User: The target is a DUF86 domain-containing protein, and the binder is a 63-residue minibinder.

Target sequence: MNPFEKDKIVNLFKEFGEAVSKLKSLSMCEKKMFLSSFEKIDSAKYNFIVAIEAAIDICNHIISKERLGAPKDYAEVFKVMHKAGVFPSQFLESLVQMAKFRNLLVHLYWKVNDEMVYDILQKNLVDFDKFENYMKIYLRVYLHERSAHQSLYHSTRNRI

Starting binder: HETFEEMLATMTPEEAARARFVALFRRKKDEPEAPRLKDRFNQAIDDGDEEEAERAYQELDAL

In silico complex, binder last:
């Protein structure tokens, strides 16, 4: 991976992590306090959108670099990554639900149930941690393979 | 340059097992049985069944 591509993926993980950190902070709020605060509700909705879109952008970066397909929607992006070996089948199902939730937030923002948002904050933030872990393991392998190939190439040209 | 085994040594045992499998799967993904073996491996890891995970790995390696 060249320096610009490496910087892009690092920035995407940073954006993802910042959004997830804010969601974790919001998850600590008591339910009645959360539901009585438009600021907290909107912050949660916004940061869910940011986290899910960053996850999709990370996946699309890999799909592009490895030419893994041309997915037409977010659920298909996760299905392509699953086919590539990144996620087990059980986790793919969670990711498809995440894509559906993002679609609700983007297209029906004011109709999304606030208690549903709170329930997702309590029950499903672990899915972002799992996503990050699977993606980082896959990327570590991918980058190692590219580094080994590049090192062999440069070793034959640059030593003695 | 870090060898693959040196990379694995920086990981937890579960992470290393998954990384080993990812590397193998990337080499074997065009094999017709690879998707089934991927699902077997991942289920075995989720179940904590190390023997089944190793069997799935070895079966994929043999293709």
């Amino acid at each position: 991976m060249n320096p610009f591509e490496k910087d892009k993926i690092v920035n995407l993980f940073k954006e993802f992590g910042e959004a997830v950190s804010k969601l974790k902070s919001l998850s600590m709020c008591e339910k009645k306090m959360f539901l009585s605060s438009f600021e907290k509700i909107d912050s949660a909705k916004y940061n869910f959108i940011v986290a899910i879109e960053a996850a999709i952008d990370i996946c699309n970066h890999i799909i592009s670099k490895e030419r893994l397909g041309a997915p037409k929607d977010y659920a298909e992006v996760f299905k392509v990554m699953h086919k590539a070996g990144v996620f087990p089948s059980q986790f793919l199902e969670s990711l498809v639900q995440m894509a559906k939730f993002r679609n609700l937030l983007v297209h029906l923002y004011w109709k999304v149930n606030d208690e549903m948002v709170y329930d997702i904050l309590q029950k499903n933030l672990v899915d972002f941690d799992k996503f990050e872990n699977y993606m980082k393991i896959y990327l570590r392998v991918y980058l190692h393979e590219r580094s080994a190939h590049q090192s062999l190439y440069h070793s034959t040209r640059n030593r003695i | 340059h870090e060898t693959f085994e040196e990379m694995l040594a920086t990981m937890t045992p579960e992470e290393a097992a998954r990384a080993r499998f990812v590397a193998l799967f990337r080499r074997k993904k065009d094999e017709p049985e690879a998707p089934r073996l991927k699902d077997r491996f991942n289920q075995a890891i989720d179940d904590g069944d190390e023997e089944e995970a190793e069997r799935a790995y070895q079966e994929l390696d043999a293709l």

Where do they meet?

Advisor: The site centers on the target's helical stretch from Y134 to S147, with E66 and a second patch from H82 to Q90. The binder's N-terminus and first helix lie against R140 and H144, its second helix covers I137, Y138 and V141, and its third reaches H82 and P88. All structures and binding effects here are computed rather than measured.

User: What does E2D/F4W do?

Advisor: It brings a large predicted loss. Binder E2 originally forms a salt bridge with target R140, F4 rests against H144, and both make backbone hydrogen bonds to H144. The mutant has no reliable placement. Shorter aspartate or bulkier tryptophan may disturb this corner.

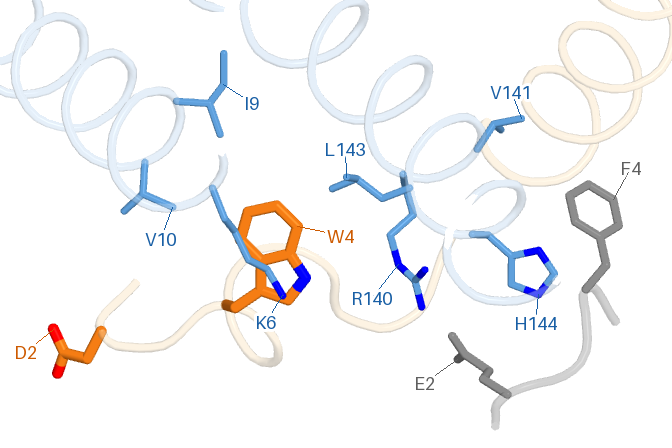
E2D/F4W overlaid on the earlier pose near target R140, V141 and H144, with old side chains gray, new ones orange and target residues blue. Dashes in these pictures mark polar contacts in a single prediction; the discussion ignores those that don't recur across predictions.

User: And V22E/A23K?

Advisor: This mutant is far less likely to bind, by the model, and its position is uncertain. Binder V22 sits against target Y138 and V141, while A23 grazes V141 and E145. Burying glutamate on that hydrophobic patch is plausibly costly, though the lysine may contribute.

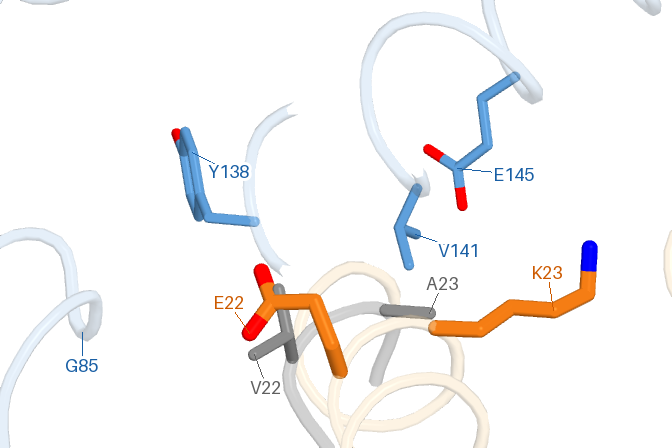
V22E/A23K beside target Y138, V141 and E145.

User: How does R26L/Q43E fare?

Advisor: The predicted loss is large. Binder R26 forms salt bridges with target E66 and E145 and a hydrogen bond to Y138. Leucine still lies against Y138 and Y142 but can make none of those bonds, which probably explains the result. Position 43 has no lasting target contact with either residue.

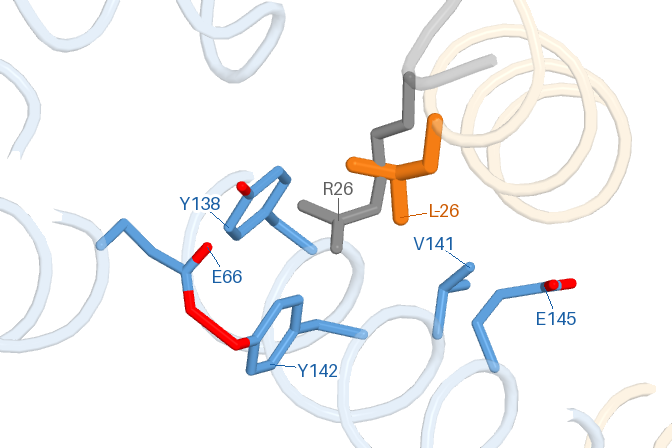
R26L among target E66, Y138, Y142 and E145.

User: What about E2I/V22I?

Advisor: That is a predicted gain, and it becomes the best design so far. Binder I2 gives up the R140 salt bridge but keeps its backbone bond to target H144. I22 covers Y138 and V141 as valine does, perhaps more snugly with its extra carbon. Binder M7 also reaches V141, and T10 gains a hydrogen bond to R140. Neither mutation can be credited alone.

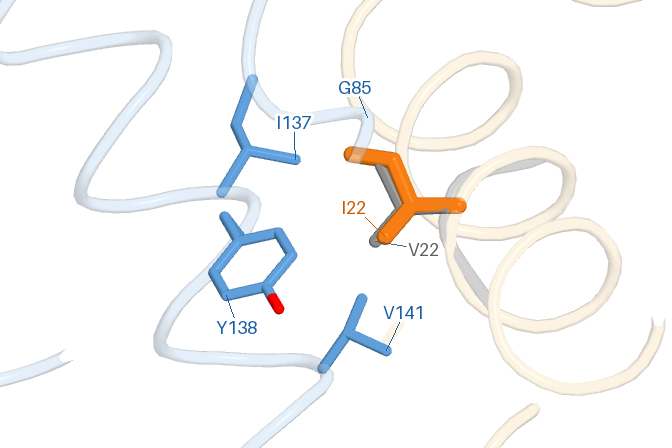
V22I against target I137, Y138 and V141.

User: What happens with M7I/R26Y?

Advisor: Binding becomes far less likely, by the model, and no dependable pose emerges. Binder M7 spans target R140, V141 and H144, which branched isoleucine may struggle to do. Tyrosine at 26 also lacks the charge to pair with E66 and E145.

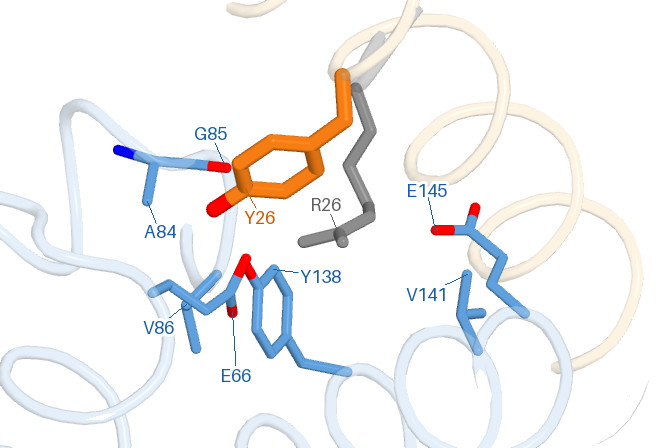
R26Y overlaid on the earlier pose near target E66, Y138 and E145.

User: And F4Y/E15V?

Advisor: They produce a large predicted loss, with no trustworthy placement. Tyrosine adds a hydroxyl to the binder ring beside target H144, and valine shortens the side chain lying on I137. The old contacts do not reveal which matters.

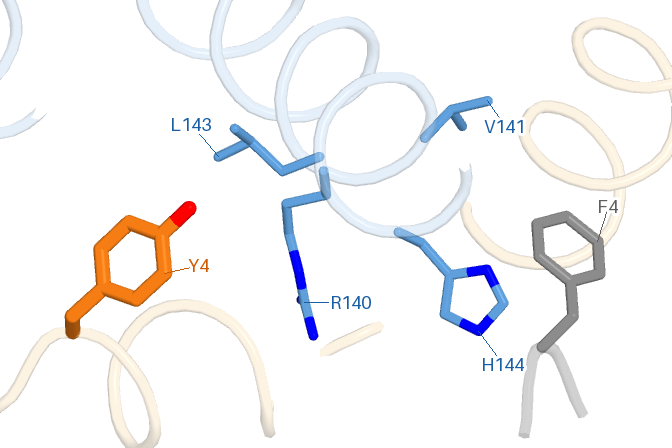
F4Y overlaid on the earlier pose near target R140, V141 and H144.

User: What does T10V/F25L do?

Advisor: The mutant is less likely to bind, by the model. Valine lacks the hydroxyl of binder T10, and the hydrogen bond to target R140 disappears. Binder F25 lies against A84 and G85, whereas leucine only brushes them. Such small residues leave an open surface that may suit a broad ring.

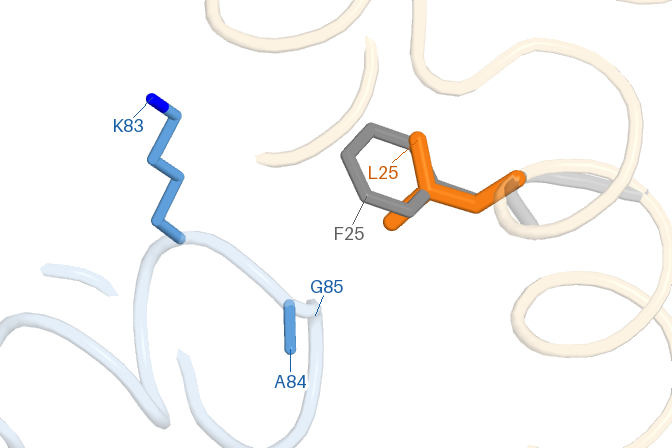
F25L beside target K83, A84 and G85.

User: How about M7V/E15Y?

Advisor: A large predicted loss follows, and the binder cannot be placed with confidence. Valine may be too short to replace M7 across target R140, V141 and H144, while tyrosine could crowd I137, where binder E15 rests.

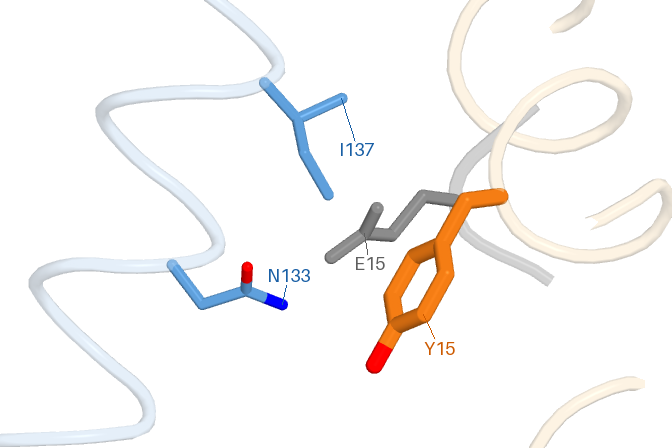
E15Y overlaid on the earlier pose near target N133 and I137.

User: And D39Y/D46E?

Advisor: This mutant is more likely to bind, by the model, and is now the best design so far. The contacts do not explain why. Binder Y39 only skims target S89, losing aspartate's hydrogen bond, and the longer E46 adds just a glancing contact with Y134 to the one with Q90.

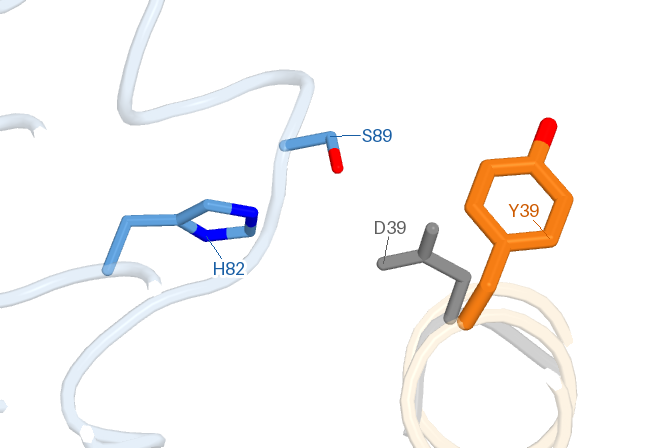
D39Y near target H82 and S89.

User: What comes of H1T/T10E?

Advisor: Predicted binding is essentially unchanged, so the mutations are not kept. Binder position 1 grazes target S147 either way. E10 replaces threonine's hydrogen bond to R140 with a salt bridge, suggesting that either polar partner can serve.

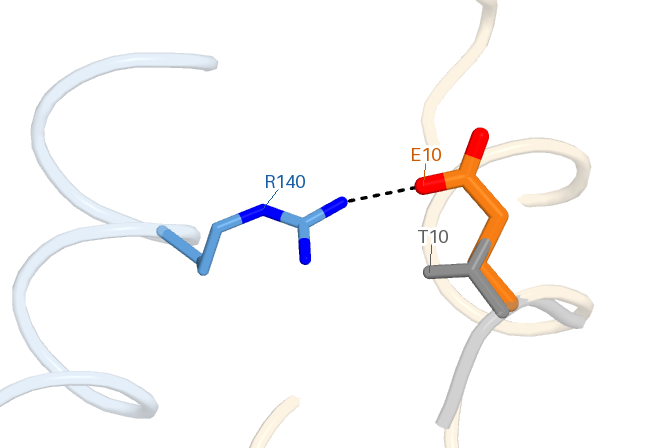
T10E beside target R140.

User: What about F4Y/N42H?

Advisor: The result is a large predicted loss. Binder Y4 retains the contacts with target H144, and H42 spreads from P88 onto G85 and F87, although R26 lies less closely against E145. These shifts hardly explain so large a drop. Both mutants containing F4Y fare badly, which casts suspicion on it without isolating it.

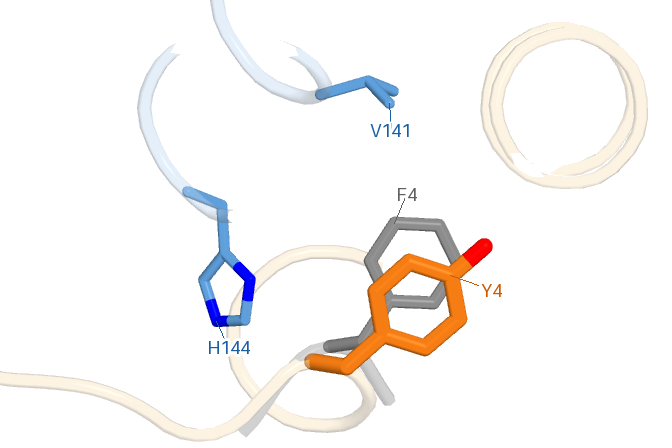
F4Y beside target V141 and H144.

User: How does E15L/E46M do?

Advisor: It is less likely to bind, by the model. Binder L15 still rests on target I137, and M46 turns a marginal contact into packing against P88 and Q90. The added contact does not account for the loss; removing the negative charges may matter.

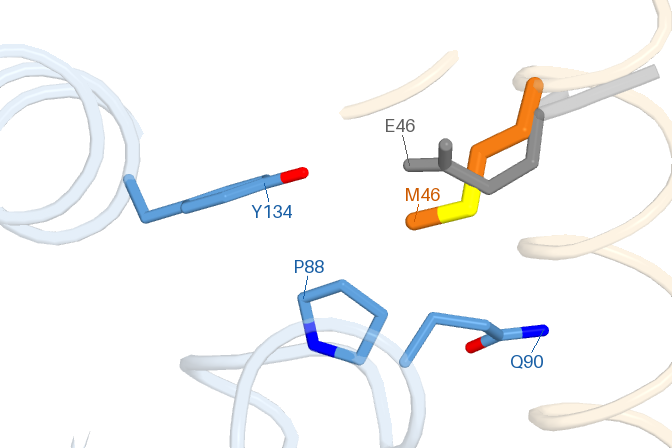
E46M near target P88, Q90 and Y134.

User: And Y39D/N42D?

Advisor: A predicted gain makes this the best design so far. Binder D39 restores the hydrogen bond to target S89, and D42 sits on P88 as asparagine does. Binder K38 moves its hydrogen bond from the backbone of H82 to that of G85, and Q43 bonds to Q90. This polar network may suit the exposed edge of the site. With D39 back, the earlier gain does not need tyrosine to persist.

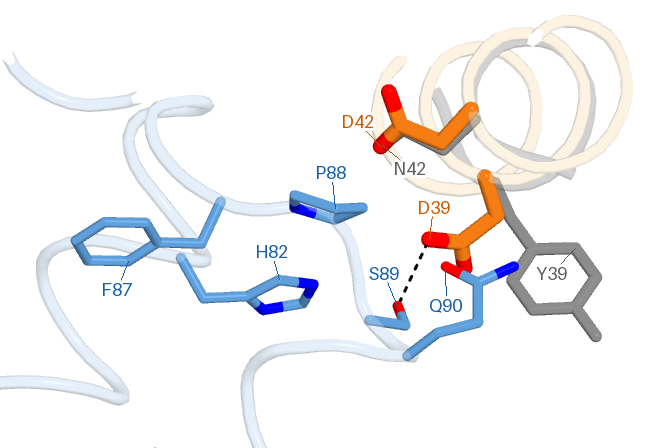
Y39D/N42D near target H82, P88, S89 and Q90.

User: What does R26N/D42L do?

Advisor: It causes a large predicted loss and leaves the pose unresolved. Short, neutral asparagine cannot reproduce the salt bridges from binder R26 to target E66 and E145. Leucine also replaces a charged side chain at P88, so the blame may be shared.

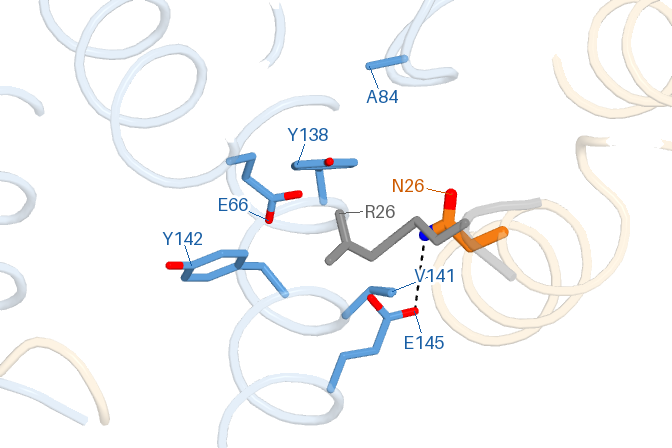
R26N among target E66, Y138, Y142 and E145.

User: How about A19E/Q43M?

Advisor: By the model, this mutant is much less likely to bind. Binder A19 only grazes target I137 and V141, whereas E19 presses on V141, pairs with R140 and bonds to H144. But the binder shifts, and I2 and F4 lose their hold on H144, suggesting there is little room at 19. M43 also loses the hydrogen bond to Q90.

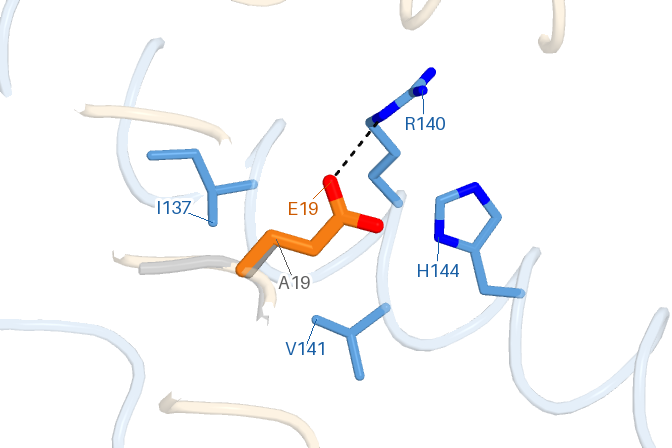
A19E near target I137, R140, V141 and H144.

User: And H1W/M11Q?

Advisor: The pair gives a large predicted loss. Binder W1 still only brushes target S147, and Q11 lies against R140 as methionine does. However, M7 leaves V141 and T10 loses its bond to R140. The more polar glutamine may unsettle the end of the first helix, though tryptophan's role is unknown.

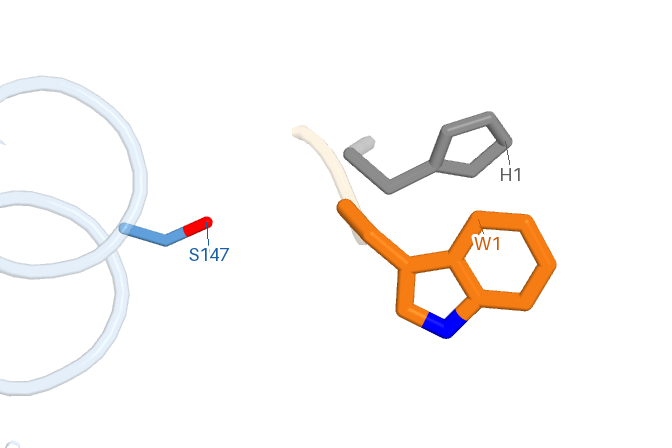
H1W beside target S147.

User: What happens with R18D/K38Q?

Advisor: Binding is far less likely, by the model. The long side chain of binder R18 lies across target Y134 and I137, which aspartate scarcely reaches. Q38 bonds to the backbone of H82, abandoning lysine's bond and packing at G85. Both mutations sacrifice reach and positive charge, and either could matter.

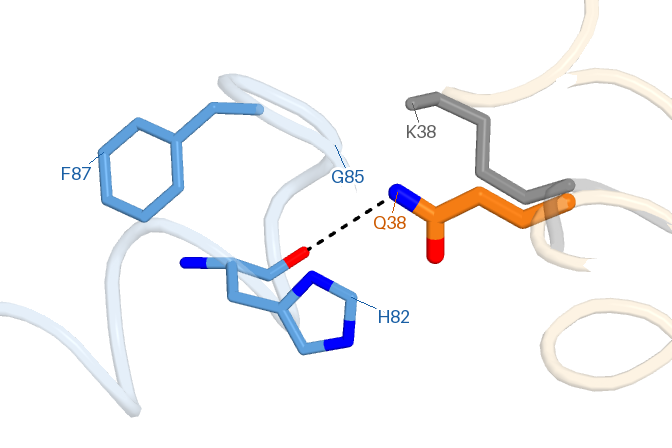
K38Q near target H82, G85 and F87.

User: Which design is best overall?

Advisor: The one carrying E2I/V22I/N42D/D46E relative to the start. It shows a large predicted gain and a confidently modelled interface.

Final binder: HITFEEMLATMTPEEAARARFIALFRRKKDEPEAPRLKDRFDQAIEDGDEEEAERAYQELDAL

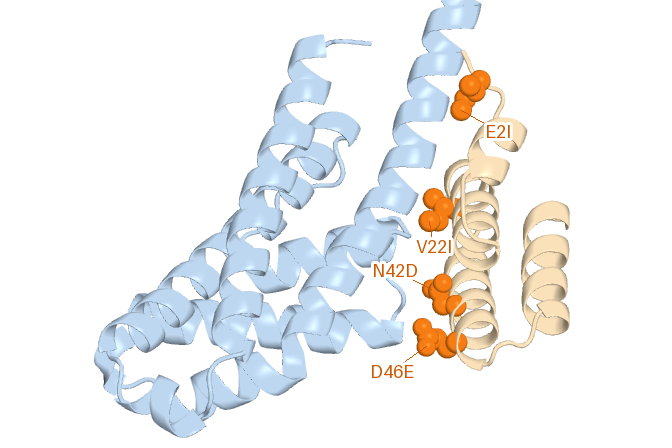
The final complex, with the target pale blue, the binder pale orange and side chains that differ from the start as orange spheres.

User: What does this target want from a binder?

Advisor: The predictions favor arginine at binder position 26, bridging target E66 and E145, beside a hydrophobic residue such as I22 on Y138 and V141. They favor F25 over A84 and G85, and long side chains at 15 and 18 along I137, with R18 also covering Y134.

Around target R140 and H144, they favor backbone bonds from binder positions 2 and 4, packing from F4, M7 and M11, and a polar partner for R140 at 10. At the other edge, they favor K38, D39, D42 and Q43 against target G85, S89, P88 and Q90, respectively.

They argue against neutralizing 26, charging 22, branching 7 or enlarging 4 or 19. Because the mutations come in pairs, each preference is an inference, and extra contacts alone do not ensure a predicted gain.